Mutating a minibinder against the chaperone YscW

The target was the type III secretion system chaperone YscW from the Vibrio harveyi group.

Target sequence: MLYGWVAFDEYIAPVSTSVDIDVCQVTTERCITVAKQTYQGVQLPVQYSFVIAPIQAGKGEMKIRAVLRSQGEIRASKEEGYIFTQGRVHKDLKLEAYNNN

Starting binder: GLPPSNYVKAEYFAKDEAEAENLAKYYKAVLPKDFPFKYDPDKKTLTFTLSKEDQDILVKAAEQ

In silico complex, binder last:
Amino acid sequence: MLYGWVAFDEYIAPVSTSVDIDVCQVTTERCITVAKQTYQGVQLPVQYSFVIAPIQAGKGEMKIRAVLRSQGEIRASKEEGYIFTQGRVHKDLKLEAYNNN
Amino acid sequence: GLPPSNYVKAEYFAKDEAEAENLAKYYKAVLPKDFPFKYDPDKKTLTFTLSKEDQDILVKAAEQ
Repeated sequence: MLYGWVAFDEYIAPVSTSVDIDVCQVTTERCITVAKQTYQGVQLPVQYSFVIAPIQAGKGEMKIRAVLRSQGEIRASKEEGYIFTQGRVHKDLKLEAYNNN
Repeated sequence: GLPPSNYVKAEYFAKDEAEAENLAKYYKAVLPKDFPFKYDPDKKTLTFTLSKEDQDILVKAAEQ
């Protein structure tokens, strides 16, 4: 089980927000998405959880990636690696502002 | 009515229906027995929607 909070230091009104969280298996040249969850109309911080099966973990090197959008535009994101276990992995993601200018 | 404004849409990659069923077993053990799952063999995705209450249950199960 991979779980934790996704947080952002700036206030974003929840009415038009989405948070996309995906978990991917790291391979030689890319990270292959094995699960994703979309949180609609949420206020941060938001709790998340994923159940990841051993077969989805490959050699066990994984990433979790979160993207906050408001009105369809990316406002913040975070990517962190973790090592797969069959137990619990606690990961809090503090999003970093996406500077589009 | 309309679905709640704050819900979780989940999509898991599963190469076939057997793998999708294995992924769903954890959720079925923790959530109500009639919880709906959908598998699309063309997109190879297992999809379902979680309410805020369902998410709270899953997180508490992870913290035990």

All structures and binding effects described here were computed, and none was measured.

1. Lys52→Arg and Glu63→Gln changed the binder's second helix, where Lys52 had no stable partner and Glu63 lay against target Tyr3. The pair was predicted to be neutral and was not kept. Gln63 preserved the Tyr3 contact, while Arg52 only grazed target Val42 and Val46.

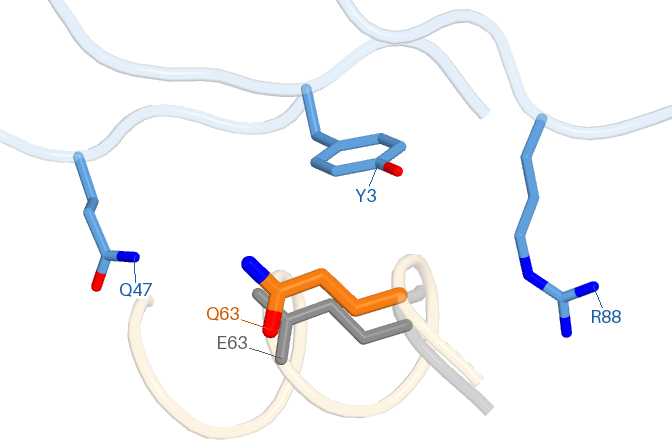
Glu63→Gln near target Tyr3, Gln47 and Arg88, with the old side chain gray, the new one orange and target residues blue. Only one of the repeated predictions is pictured each time, with dashes for its possible hydrogen bonds; the discussion ignores those that don't recur across predictions.

2. Ser5→Arg, Ala10→Thr, Tyr26→Val and Asp56→Gln came together. Tyr26 had rested on target Met1 and Val51; the others had only brushed the target, Ser5 at Gln40 and Gly41, Ala10 at Lys36 and Gln37, and Asp56 at Gln47. The mutant outperformed in silico and became the template. Thr10 hydrogen-bonded to Gln37, Arg5 lay against Gly41, Val26 retained Val51, and binder Pro3 settled onto target Thr38 and Gln40. These gains may have outweighed a lost salt bridge between binder Glu11 and target Lys36, though no mutation could be credited individually.

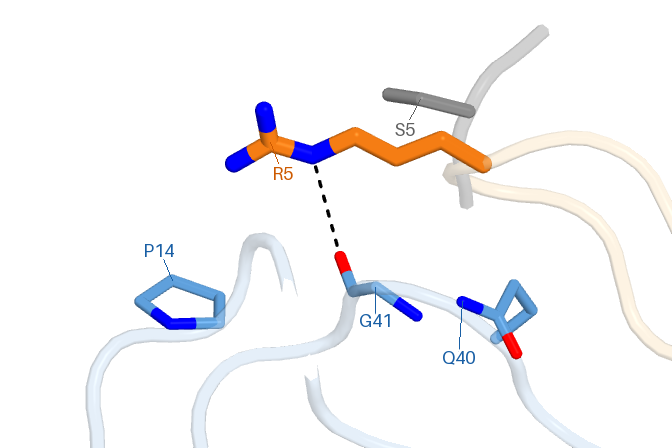
Ser5→Arg beside target Pro14, Gln40 and Gly41.

3. Leu2→Asp and Arg5→Gln altered the N-terminal loop, where Leu2 skimmed target Thr38 and Gln40 and Arg5 met Gly41. The modelled interaction was essentially unchanged, so the template stayed. Gln5 still reached Gly41, but Asp2 had no steady partner and binder Pro3 lost its contacts, suggesting that this loop contributed little.

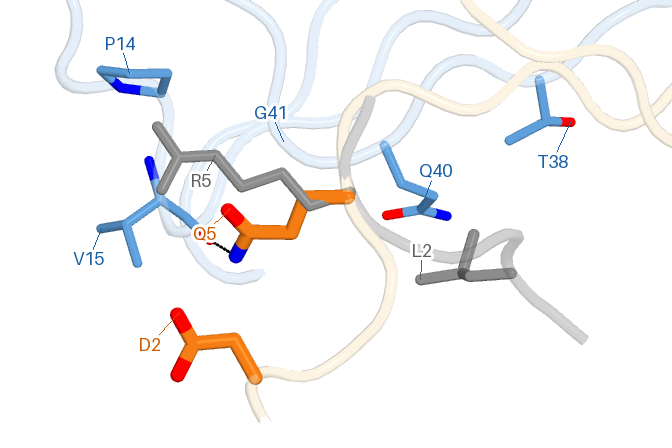
Arg5→Gln and Leu2→Asp with target Pro14, Val15, Thr38, Gln40 and Gly41.

4. Phe13→Tyr added a hydroxyl to a strand residue that lay against target Val34 and made backbone hydrogen bonds to it and to target Gln56. It was predicted to be tolerated, without benefit, and was set aside. Tyr13 reproduced every contact, as expected when both ring and backbone are conserved.

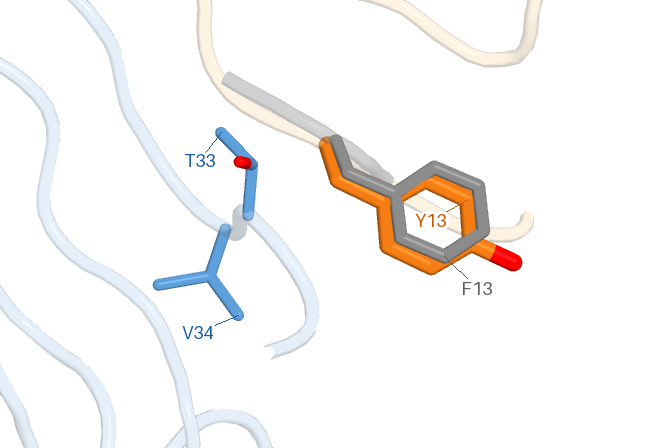
Phe13→Tyr next to target Thr33 and Val34.

5. The next mutant combined Lys9→His, Val26→Ile, Val59→Ala and Gln64→Ser. Lys9 and Gln64 had made backbone hydrogen bonds to target Thr38 and Arg88, respectively; Val26 had touched Val51, and Val59 had touched Gln47 and Tyr48. It underperformed in silico and was dropped. The complex could not be modelled reliably, leaving the cause unknown.

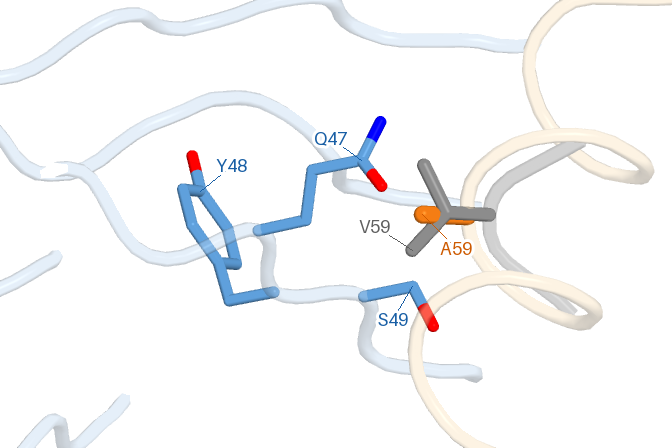
Val59→Ala with target Gln47, Tyr48 and Ser49.

6. Leu58→Met replaced a second-helix residue in marginal contact with target Met1 and Ser49. The modelled interaction became much stronger, and this mutant took over as template. Met58 was just as marginal, so the contacts did not explain the gain. Its flexible, unbranched chain may have let the helix seat better.

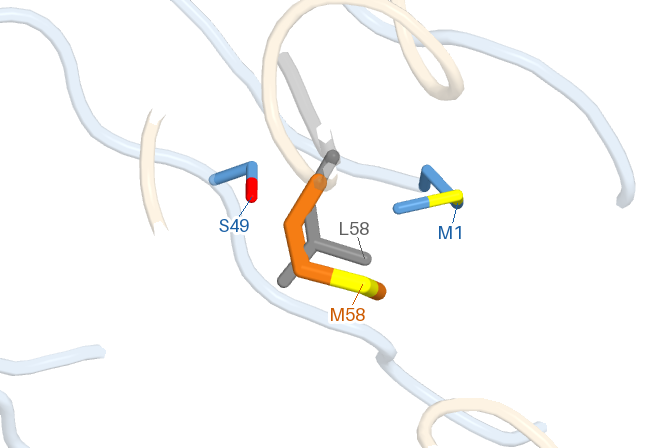
Leu58→Met near target Met1 and Ser49.

7. Lys9→Asn and Phe13→Leu, at strand positions paired with target Thr38 and Val34, accompanied Val59→His and Ala62→Asp. Val59 had sat against target Gln47 and Tyr48, and Ala62 against Met1 and Tyr3. The combination was predicted to be severely damaging and was discarded. Strand pairing survived, but Leu13 lost the bond to target Gln56, His59 traded Tyr48 for Tyr3 and Ser49, and Asp62 left Tyr3 and formed a salt bridge with Arg88. Larger polar groups may have fitted poorly under the helix.

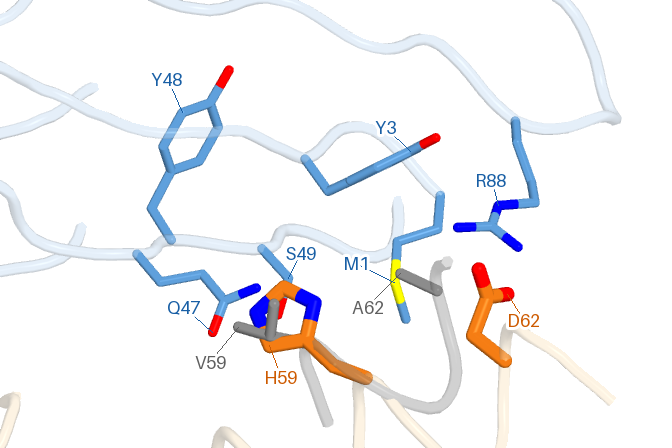
Val59→His and Ala62→Asp among target Met1, Tyr3, Gln47, Tyr48, Ser49 and Arg88.

8. Tyr7→Ile changed a strand residue lying loosely along target Thr38 to Gln40. The predicted effect was negligible, and Tyr7 stayed. Ile7 made a backbone hydrogen bond with Gln40 and the Glu11 salt bridge to target Lys36 returned, perhaps offset by lost packing from binder Leu2 and Pro3.

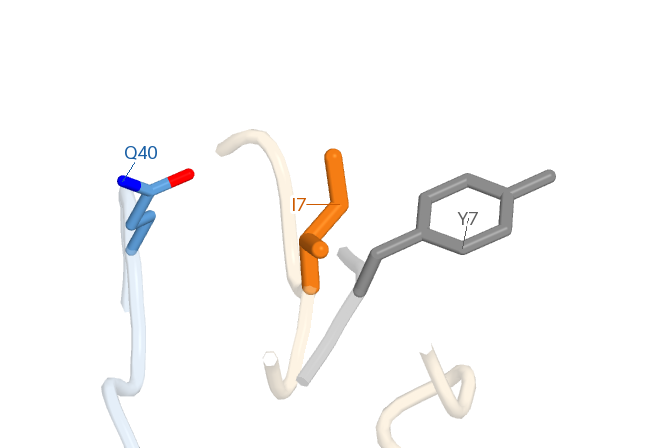
Tyr7→Ile beside target Gln40.

9. Leu23→Ile modified the first helix where it leaned on target Gln56. The mutant matched the template in silico and was not adopted. Ile23 almost lost that contact, which was therefore probably dispensable.

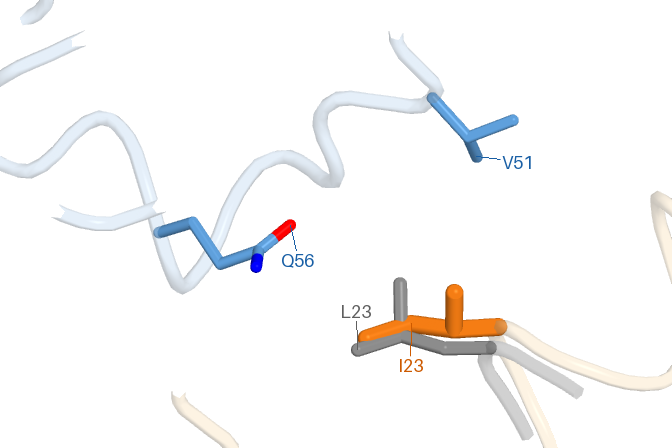
Leu23→Ile with target Val51 and Gln56.

10. Ala62→Tyr put a ring where a methyl group had nestled against target Met1 and Tyr3. The modelled interaction got much weaker, so alanine remained. Tyr62 kept Met1 and the backbone bond to target Arg88 but lost Tyr3, while binder Val59 came off target Tyr48. The ring was probably too bulky to let the helix lie close.

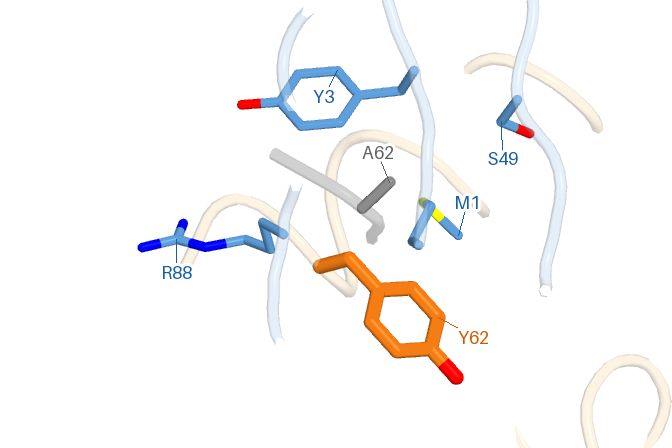
Ala62→Tyr among target Met1, Tyr3, Ser49 and Arg88.

11. Lys52→Arg and Glu63→Gln were tried again on the current template, where Lys52 still lacked a partner and Glu63 touched target Tyr3. This time they were predicted to be advantageous and were carried forward. Arg52 lay against target Val42, Gln63 kept Tyr3, and binder Gln56 gained a hydrogen bond to target Gln47. Their value apparently depended on the intervening mutations, which included Gln56 itself.

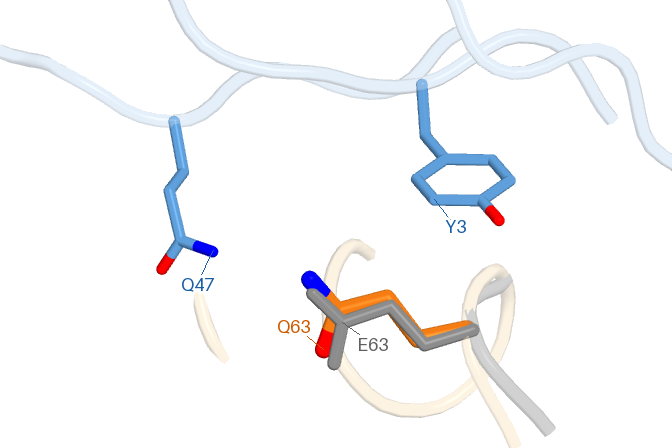
Glu63→Gln beside target Tyr3 and Gln47.

12. Lys9→Leu, Thr10→Tyr and Phe13→Tyr revised the strand opposite target Thr38, Gln37 and Val34, respectively. The mutant outperformed the template in silico and replaced it. Backbone pairing held, and Tyr10 lay against Gln37 without threonine's hydrogen bond. Binder Gln55 gained a bond to the target Gln47 backbone, while Arg52 left Val42. Since Tyr13 alone had been neutral earlier, positions 9 and 10 were the likelier contributors.

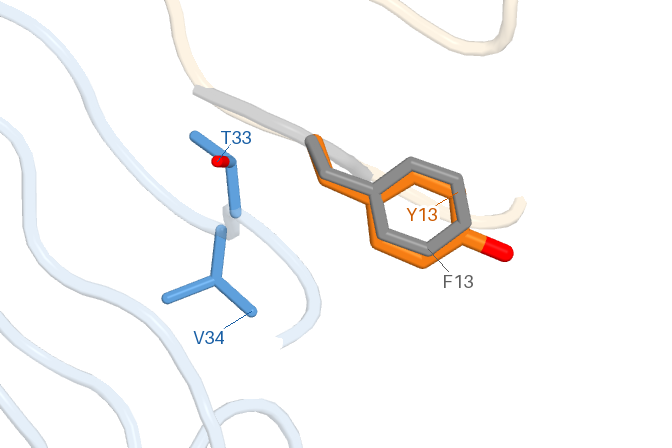
Phe13→Tyr with target Thr33 and Val34.

13. Tyr27→Trp, Met58→His and Ala62→Met spanned both helices. Tyr27 had contacted target Val51, Met58 had grazed Met1, Ser49 and Val51, and Ala62 had touched Met1 and Tyr3. The mutant underperformed heavily in silico and was rejected. Trp27 kept Val51 and His58 hydrogen-bonded to Ser49, but Met62 lost Tyr3. Crowding at 62 was again plausible, though not isolated.

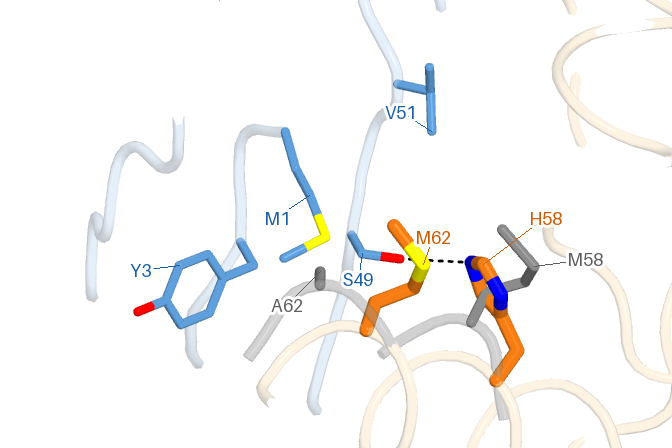
Ala62→Met and Met58→His near target Met1, Tyr3, Ser49 and Val51.

14. Tyr10→His exchanged the ring lying against target Gln37 for a smaller, more polar one. This was predicted to be very damaging, and Tyr10 was retained. His10 still touched Gln37, and binder Tyr12 now hydrogen-bonded to it, but Tyr12 lost its bond to the target Val51 backbone. Binder Val8 also lost Gln37, and Gln55 its bond to target Gln47. Because alanine and threonine had served here earlier, rearranged neighbors seemed a better explanation than size alone.

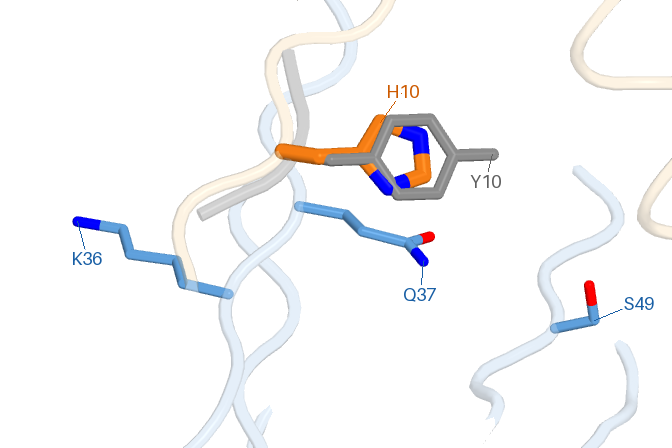
Tyr10→His with target Lys36, Gln37 and Ser49.

15. Leu9→Lys, Tyr10→Leu and Gln63→Trp replaced residues contacting target Thr38, Gln37 and Tyr3, respectively. The modelled interaction weakened, and the template stood. Trp63 spread across target Tyr3, Gly4, Trp5, Gln47 and His90, and the strand positions kept their partners, but binder Val8 again lost Gln37. The extra surface may have failed to compensate for a disturbed strand.

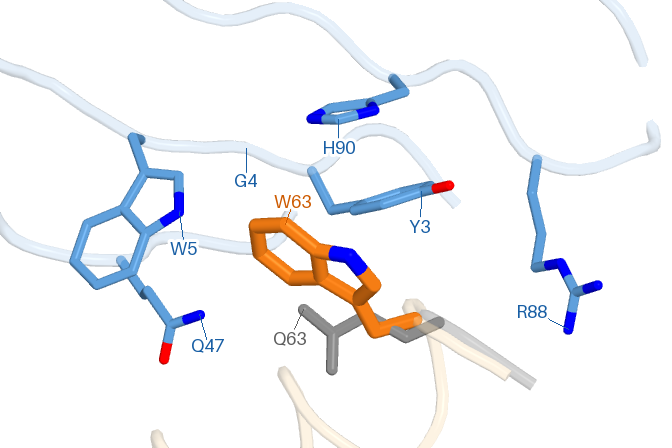
Gln63→Trp among target Tyr3, Gly4, Trp5, Gln47, Arg88 and His90.

16. Val8→Ile, Tyr12→Leu, Gln55→Asn and Val59→Ser came next. Val8 had touched target Gln37 and Tyr39, and Val59 had touched Gln47 and Tyr48. Tyr12 had covered Ala35 and hydrogen-bonded to the Val51 backbone, while Gln55 had bonded to Tyr39 and Gln47. The predicted interaction was far weaker, and none was kept. Ile8 preserved its contacts, but Leu12 lacked a hydroxyl for Val51, and the shorter Asn55 and Ser59 both bonded to target Ser49, leaving their old partners. Any of these losses could have mattered.

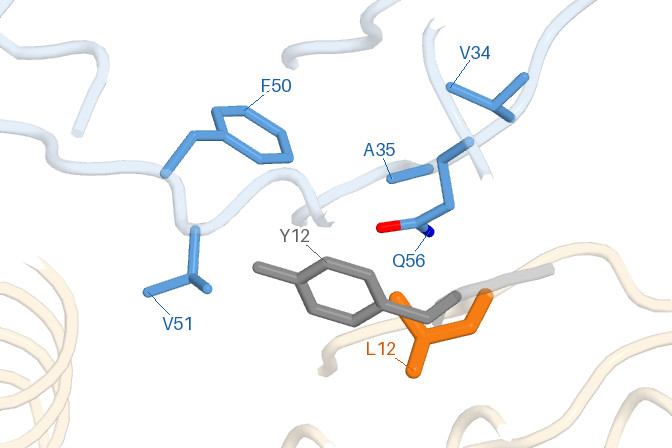
Tyr12→Leu with target Val34, Ala35, Phe50, Val51 and Gln56.

17. Tyr7→Leu, Tyr27→Met and Ala62→Trp changed residues that, respectively, skimmed target Thr38, touched Val51, and met Met1 and Tyr3. The mutant fell far below the template in silico and was abandoned. Leu7 and Met27 kept their contacts, whereas Trp62 left Tyr3 for target Ser49, Phe50 and Val51, and binder Val26 lost Val51. The large ring probably displaced the helices.

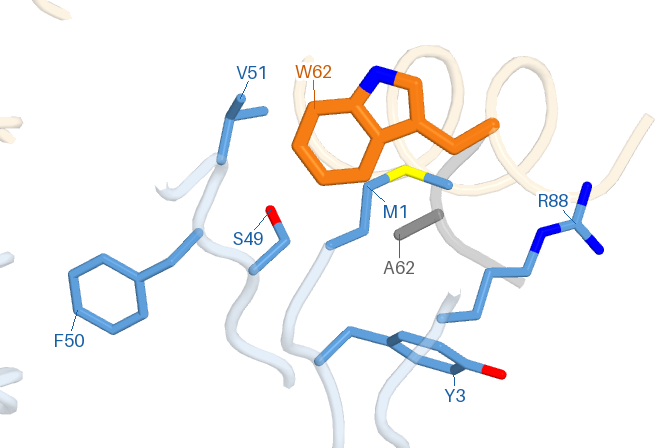
Ala62→Trp among target Met1, Tyr3, Ser49, Phe50, Val51 and Arg88.

18. Pro3→Tyr, Glu11→Ile and Tyr12→Leu were combined. Pro3 had rested on target Thr38 and Gln40, Glu11 had paired with the Lys36 backbone, and Tyr12 had engaged Ala35 and Val51. The set was predicted to be strongly damaging and was not kept. Ile11 maintained the pairing, but the new tyrosine at 3 found no stable partner, and Leu12 again lost the Val51 hydrogen bond. That recurring loss was a plausible contributor.

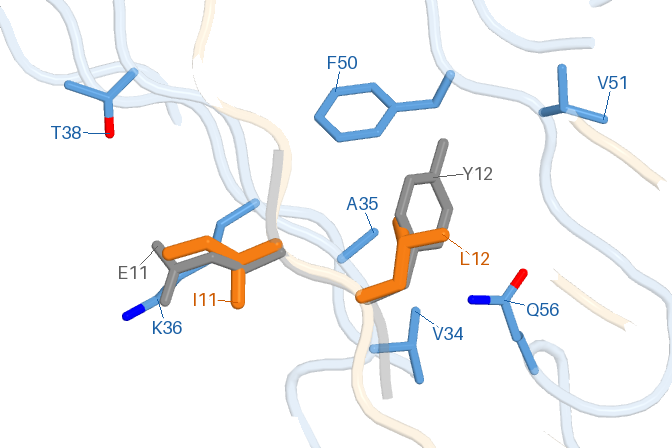
Tyr12→Leu and Glu11→Ile with target Val34, Ala35, Lys36, Thr38, Phe50, Val51 and Gln56.

Mutant 12 was the best overall, far outperforming the starting binder in silico with a confidently modelled interface.

Final binder: GLPPRNYVLYEYYAKDEAEAENLAKVYKAVLPKDFPFKYDPDKKTLTFTLSREDQQIMVKAAQQ

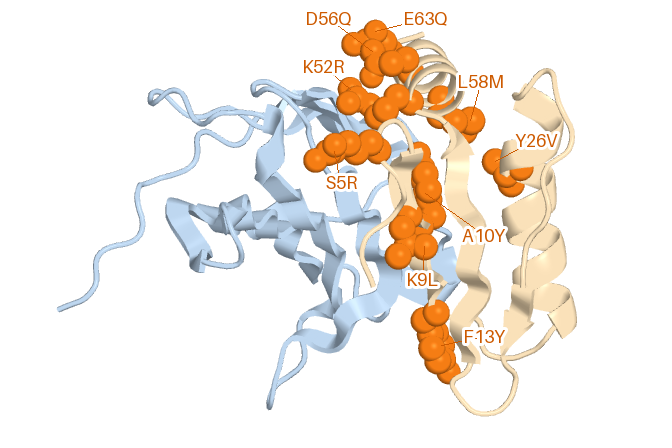
The final complex, with the target pale blue, the binder pale orange and side chains that differ from the start shown as orange spheres.

The predictions favored a binder strand pairing through positions 9, 11 and 13 with the backbone of target Thr38, Lys36 and Val34, an arrangement that survived varied side chains. Between those positions they favored Tyr10 against target Gln37, where histidine was costly, and Tyr12, whose hydroxyl could reach the target Val51 backbone. Binder Val26 and Tyr27 supplied nonpolar contact with Val51.

On the second helix, the predictions favored methionine over leucine at 58 and a small alanine at 62, against target Met1 and Tyr3. With less direct evidence, they favored a long polar Gln55 reaching target Tyr39 and Gln47, a compact nonpolar Val59 against Gln47 and Tyr48, and Arg52 together with Gln63. The main things to avoid were bulk at 62, where every larger residue lost target Tyr3, and changes that broke the Tyr12 hydrogen bond to Val51.